Designing a minibinder against UPF0235 protein KKD33_00175

The target is UPF0235 protein KKD33_00175 from a Verrucomicrobiota bacterium, or possibly one domain of it.

Target sequence: MNWITATKTGVMLSVHACPRAAQDQVQGLHGDAVKIRLRAPPADGRANNALIAFLSRILDVPARHLIIVAGHSSRRKRVAIAGVTEAAVRAKLGL

Starting binder: DKEERIRELAEEFLEFFKENDGDVDAFVEKLKKLSKQELIDIVIFLIKHYQSDEAAEIALQIYIYLGDIGGDPSEIRKALAKR

Modelled complex:
Amino acid sequence: MNWITATKTGVMLSVHACPRAAQDQVQGLHGDAVKIRLRAPPADGRANNALIAFLSRILDVPARHLIIVAGHSSRRKRVAIAGVTEAAVRAKLGL
Amino acid sequence: DKEERIRELAEEFLEFFKENDGDVDAFVEKLKKLSKQELIDIVIFLIKHYQSDEAAEIALQIYIYLGDIGGDPSEIRKALAKR
């Protein structure tokens, strides 16, 4: 499985979230996922909200154009994003 | 049965999206016929019961539409957080 896949309306990302980090940061590729560090703790959906907010900022898309579709209670998550191309996402994440 | 109706609607949207090559305008016209609560229920159902990229993409498009018409996404976020 690839960490990013083009869809008809955007992309699908496979994310390995690392909560309780010093800062929000794209750390790089790890296997078939992009590793993303998040300052938020993992509890009560805070890491999920931080992930959406971080991706919204770095990709320059409205937060409501992103939704976590799998892995809400797992570090390994899948995120659907509308209104961006695979190429644009790669450029913005430096991958 | 409410759950059976939501499943049938979700399946109809999956087929419609495939057959219309993801045409958002045609998709939106179909969404306008449904209530906000039906849209919420369909998004939750698609994400909870399907693993395909197509189901995720459809759920996202409905989620975006719901926001466009002033719907409150908090019920969706709460339901999905329980996964």

The target's site centres on hydrophobic strand residues Met12, Ile67, Val69 and Ala80 to Ala82. Around them lie the Thr7 to Thr9 loop, helical Arg64 and His65, and the loop bearing His72 and Ser73. All structures and binding outcomes here come from computation, not experiment.

Each mutant of the 83-residue helical binder is built on, and compared with, the reference, meaning the best design so far. Substitutions always belong to the binder.

Problem: What do p.Glu57Lys and p.Asp68Asn, both in helix 4, do to the starting design?

Solution: Predicted affinity decreases sharply, and no reliable binding mode emerges. Glu57 normally hydrogen-bonds to target Lys8 and Thr9, while Asp68 forms a salt bridge with target Arg64. Removing both acids probably suits these basic surroundings poorly.

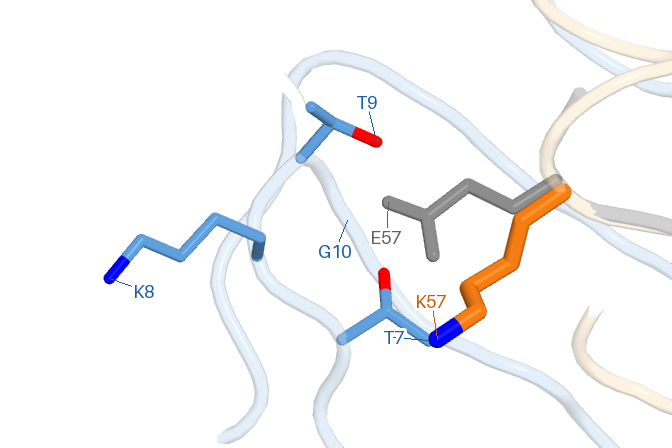
Substitution p.Glu57Lys beside target Thr7 to Gly10, with the old side chain gray, the new orange and target residues blue. The close-ups each come from a single predicted structure, whose polar contacts are dashed; the text counts only contacts that most of the models share.

Problem: How does the binder fare with p.Lys18Arg in helix 1 and p.Arg83Gln at its tail?

Solution: The predicted effect is positive, and this mutant becomes the reference. Position 18 loses a marginal touch on target Lys8. Position 83 keeps its hydrogen bond to target Ser73, made through the binder's backbone. These contacts leave the gain unexplained.

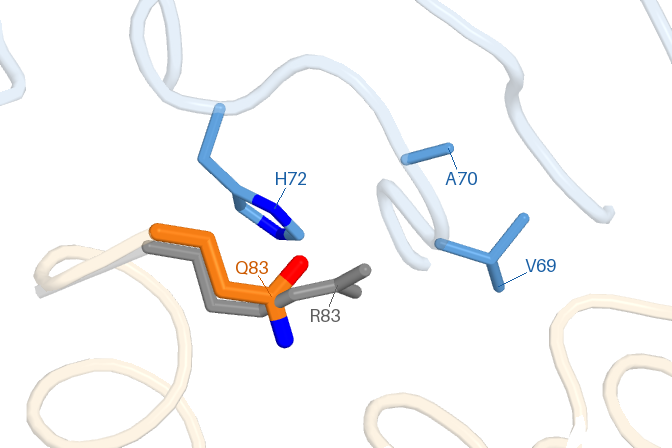
Substitution p.Arg83Gln with target Val69, Ala70 and His72.

Problem: What follows from p.Ile47Lys in helix 3 and p.Leu60Tyr in helix 4?

Solution: Predicted affinity decreases greatly, with no dependable placement. In the reference, Ile47 rests on target Val69, and Leu60 nestles among target His65 to Ile67 and Ala80 to Ala82. A charge and a bulky ring likely fit this nonpolar surface badly.

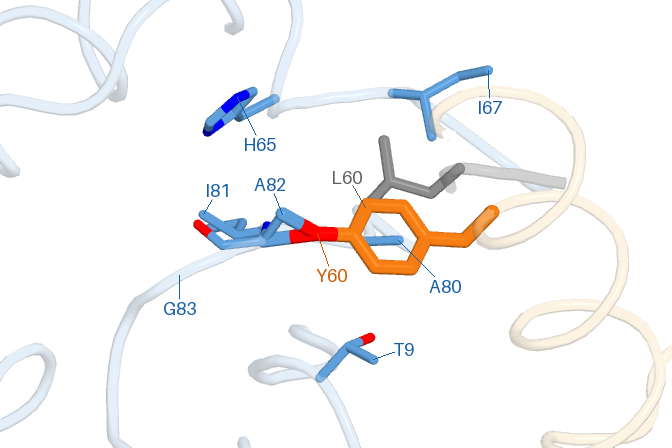
Substitution p.Leu60Tyr among target His65, Ile67 and Ala80 to Ala82.

Problem: What if helix 5 takes p.Leu80Tyr and p.Ala81Ile?

Solution: The predicted effect is strongly negative. Tyr80 keeps leucine's contacts with target Ile67 and His72, but position 81 stops grazing the target and Gln83 loses its bond to target Ser73. The added bulk may shift the helix.

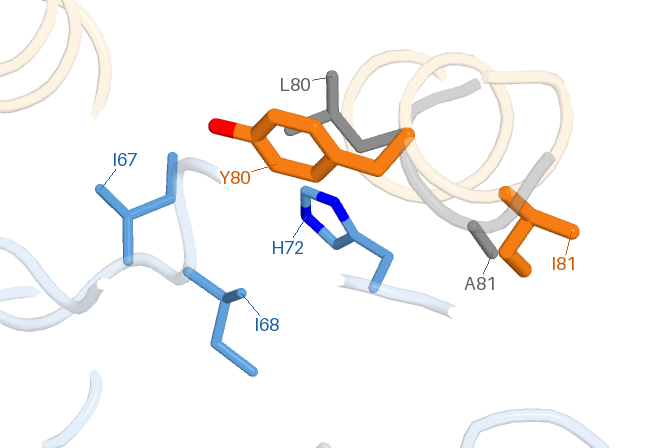
Substitutions p.Leu80Tyr and p.Ala81Ile near target Ile67, Ile68 and His72.

Problem: How do p.Ile47Met and, in helix 4, p.Tyr63Arg perform?

Solution: A large decrease in predicted affinity results. Position 47 moves from target Val69 to Ile67, and Arg63 only skims target Arg64 and Ile67, where tyrosine lies snugly. Contacts with target Thr9 and His72 also lapse, suggesting a wider disturbance.

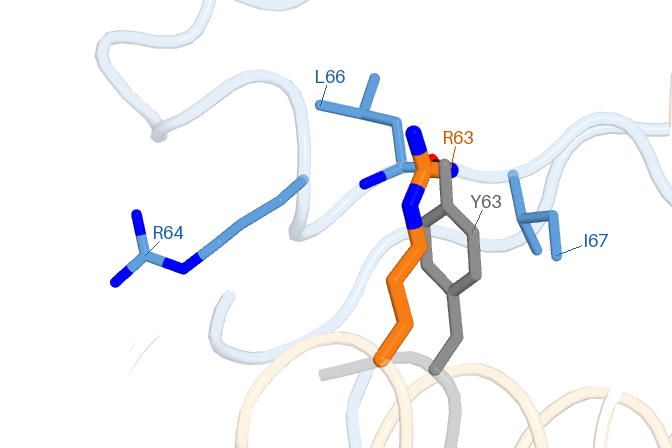
Substitution p.Tyr63Arg beside target Arg64, Leu66 and Ile67.

Problem: What comes of p.Lys2Ser in helix 1 and p.Ile76Leu in helix 5?

Solution: Predicted affinity decreases. Position 2 has no lasting contact either way, and position 76 stops brushing target Ile67. Leu80 and Gln83 release target His72 and Ser73, so helix 5 may settle differently.

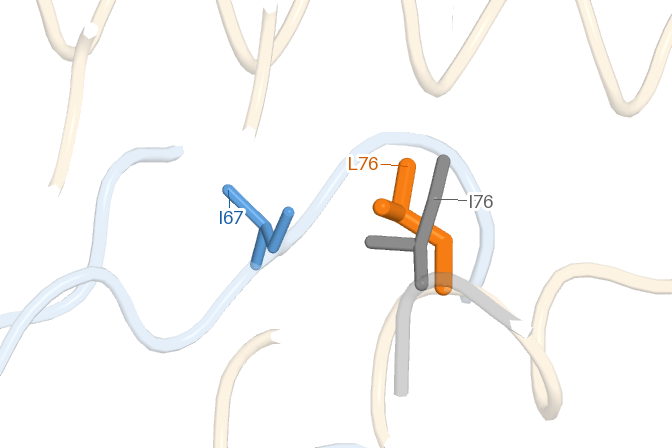
Substitution p.Ile76Leu near target Ile67.

Problem: How does helix 4 respond to p.Ala56Asp, p.Leu60Ala, p.Gln61Glu and p.Asp68Gln?

Solution: The predicted effect is heavily negative, leaving no credible complex. The original residues respectively meet target Met12 and Val69, the pocket beside Ile67, Thr9 and Arg64. A buried acid at 56 and an underfilled pocket at 60 are plausible causes, though neither is isolated.

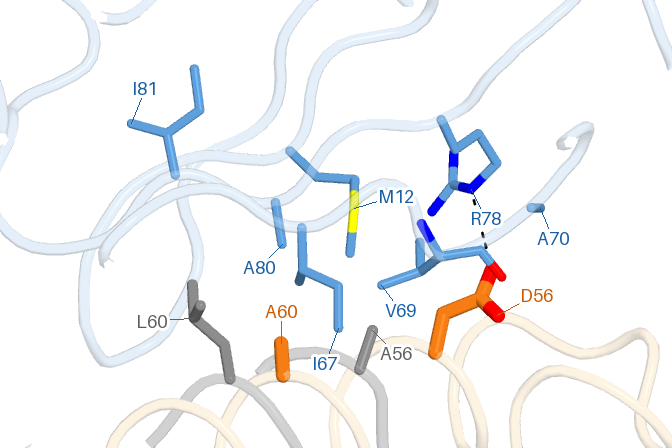
Substitutions p.Leu60Ala and p.Ala56Asp facing target Met12, Ile67, Val69 and Ala80.

Problem: What happens with p.Asp53Asn and p.Ile64Ser, also in helix 4?

Solution: Here predicted affinity decreases. Position 53 trades a salt bridge with target Arg78 for a hydrogen bond and leaves target Met12. Ser64 hydrogen-bonds to target His65 instead of packing against it. The new bonds apparently fail to repay the lost charge pairing and burial.

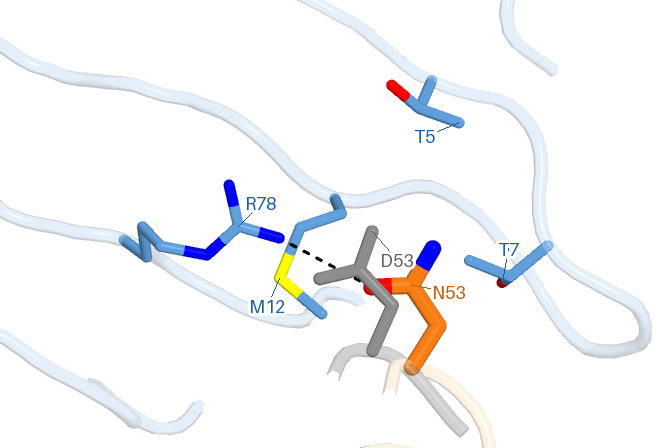
Substitution p.Asp53Asn near target Met12 and Arg78.

Problem: Where do p.Gln61His and p.Ile76Met lead?

Solution: Their predicted effect is negative. His61 preserves glutamine's bonding and packing with target Thr9, while position 76 loses its faint contact with target Ile67. Ala81 replaces Leu80 against target His72 and Gln83 releases target Ser73, again suggesting movement of helix 5.

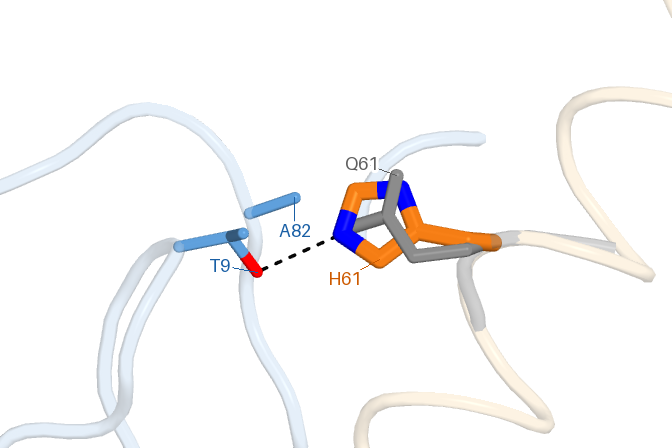
Substitution p.Gln61His with target Thr9 and Ala82.

Problem: What is the effect of p.Ala56Gly with p.Ala81Glu?

Solution: Predicted affinity increases, and both substitutions enter the reference. Gly56 only grazes alanine's partners, target Met12 and Val69, while Glu81 edges toward target Asn48 and Asn49. Ile47 gains contact with target Ile67, although Gln83 loses its bond to target Ser73. Glycine may allow closer seating, but the credit cannot be divided.

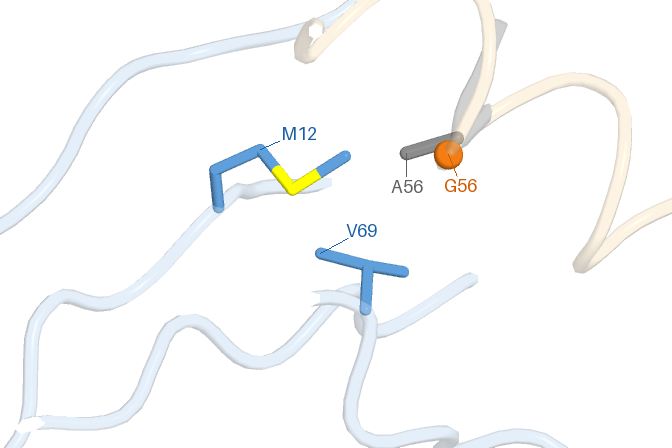
Substitution p.Ala56Gly opposite target Met12 and Val69.

Problem: What about p.Phe17Leu in helix 1, together with p.Gly56Asn, p.Glu57Phe and p.Leu60Met?

Solution: Predicted affinity decreases steeply, and the binder finds no convincing position. In the reference, Phe17 and Gly56 touch the target lightly, whereas Leu60 fills its pocket. Phenylalanine cannot reproduce Glu57's hydrogen bonds to target Thr7 through Thr9, one likely cost among several.

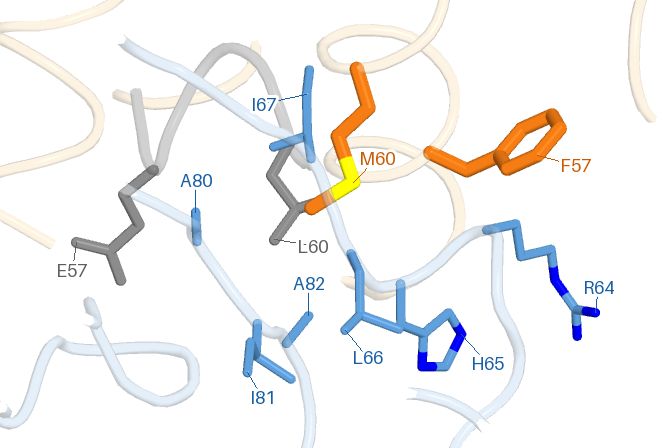
Substitutions p.Leu60Met and p.Glu57Phe with target Arg64 to Ile67 and Ala80 to Ala82.

Problem: How do the loop substitutions p.Asp21Gly and p.Gln51Ser fare alongside p.Ile64Phe and p.Ile76Met?

Solution: The predicted effect is severely negative, with no trustworthy docking. Gln51 and Ile76 offer little contact to lose. Removing Asp21's salt bridge to target Lys8, or crowding target His65 with a ring in place of Ile64, could be responsible.

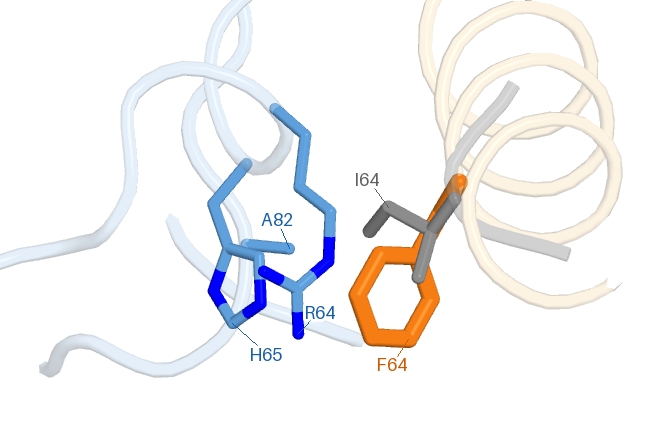
Substitution p.Ile64Phe beside target Arg64, His65 and Ala82.

Problem: What results from p.Leu14Ile in helix 1, p.Val43Ile in helix 3, p.Gln61Asn and p.Tyr63His?

Solution: Predicted affinity increases, so all four carry forward. His63 retains tyrosine's packing against target Arg64 and Ile67 and adds a hydrogen bond to that arginine's backbone. Asn61 still bonds to target Thr9, though neither it nor Glu57 now packs there. Position 14 stays off the interface and 43 remains marginal. The added bond may help, but is not tested alone.

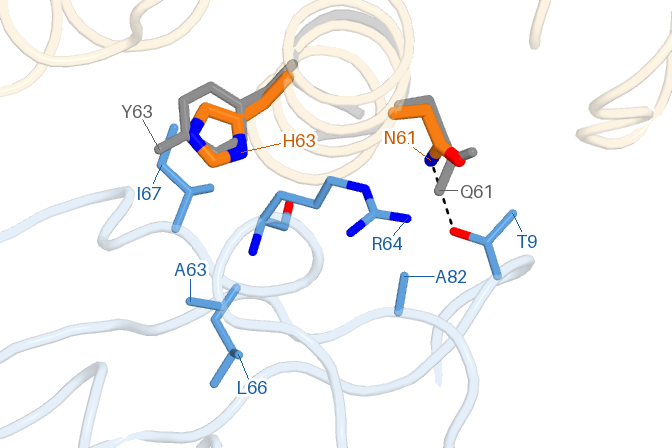
Substitutions p.Tyr63His and p.Gln61Asn with target Thr9, Arg64 and Ile67.

Problem: What do p.Glu57Lys, p.Asn61Gly, p.Ile64Tyr and p.Glu81Val do together?

Solution: A large negative effect is predicted. Positions 57 and 61 lose their hydrogen bonds to the target's Thr7 to Thr9 loop. Tyr64 still leans on target His65, while position 81 swaps a bond to target Asn48 for packing against target Asp44 and Gly45. Packing seemingly cannot replace these polar links.

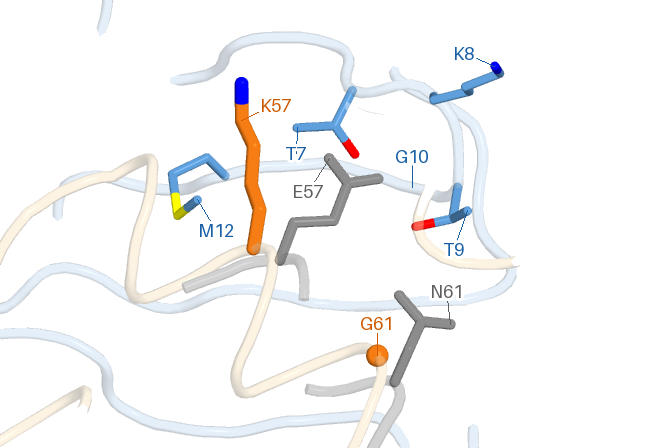
Substitutions p.Glu57Lys and p.Asn61Gly by target Thr7 to Gly10.

Problem: How does p.Asn61Asp combine with p.Glu81Arg?

Solution: Predicted affinity decreases markedly. Asp61 no longer bonds to target Thr9, and nearby Glu57 loses part of its hold on that loop, perhaps because the two acids repel. Position 81 exchanges target Asn48 for Asp44, Gly45 and Ser73.

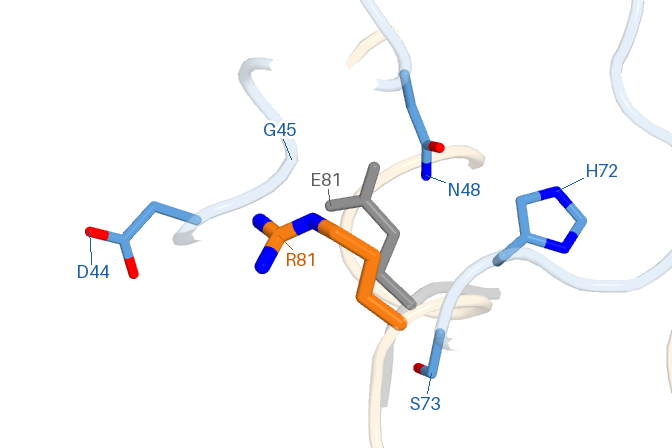
Substitution p.Glu81Arg near target Asp44, Gly45, Asn48 and Ser73.

Problem: What follows p.Arg18Lys, p.Leu60Gln, p.Ile64Asn and p.Leu80Met?

Solution: The predicted effect is strongly negative, and the bound arrangement becomes uncertain. In the reference, Arg18 brushes target Lys8 and Leu80 rests on target His72. Leu60 and Ile64 cover the surface around target His65, where polar amides would probably be costly to bury.

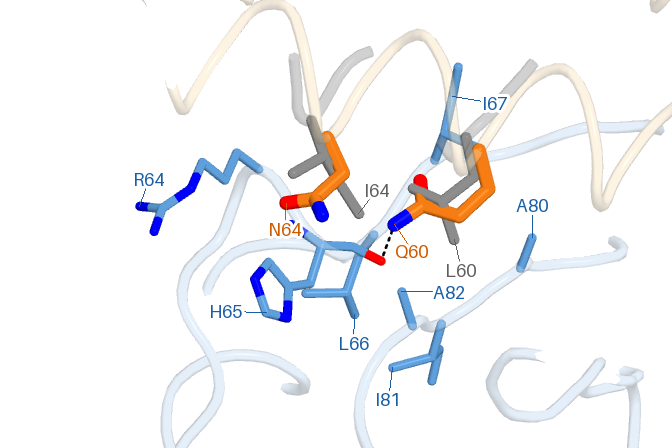
Substitutions p.Leu60Gln and p.Ile64Asn against target Arg64 to Ile67 and Ala80 to Ala82.

The best design overall carries p.Leu14Ile, p.Lys18Arg, p.Val43Ile, p.Ala56Gly, p.Gln61Asn, p.Tyr63His, p.Ala81Glu and p.Arg83Gln. Its interface is confidently modelled, and its predicted affinity is far above the starting design's.

Final binder: DKEERIRELAEEFIEFFRENDGDVDAFVEKLKKLSKQELIDIIIFLIKHYQSDEAGEIALNIHIYLGDIGGDPSEIRKALEKQ

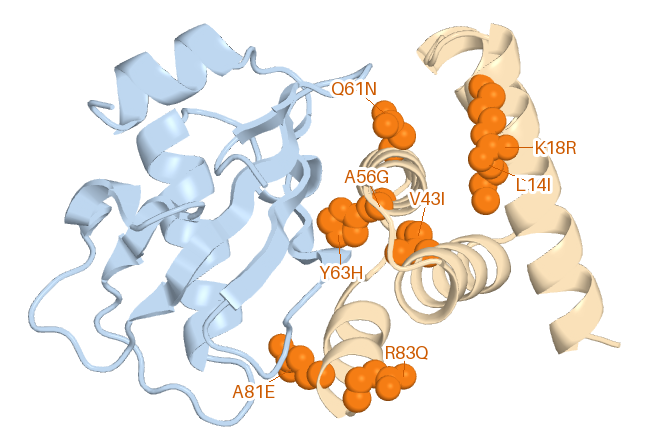
The final complex, with the target pale blue, the binder pale orange and side chains that differ from the start as orange spheres.

For this target, the predictions favor a hydrophobic core with polar edges, although every lesson comes from combined substitutions. The core uses binder Leu60 in the pocket, aliphatic Ile47 and Ile64 nearby, a tiny residue at 56 and a ring at 63, with histidine also offering a hydrogen bond.

At the edges, they favor binder Glu57 and a neutral amide at 61 facing the target's Thr9 loop, plus binder acids at 21, 53 and 68 opposite target Lys8, Arg78 and Arg64. In helix 5, Arg77, Leu80 and Glu81 meet target Asn49, His72 and Asn48. They disfavor charge in the core, replacing Leu60 or Glu57, an acid at 61, and changes that pull Leu80 away from target His72.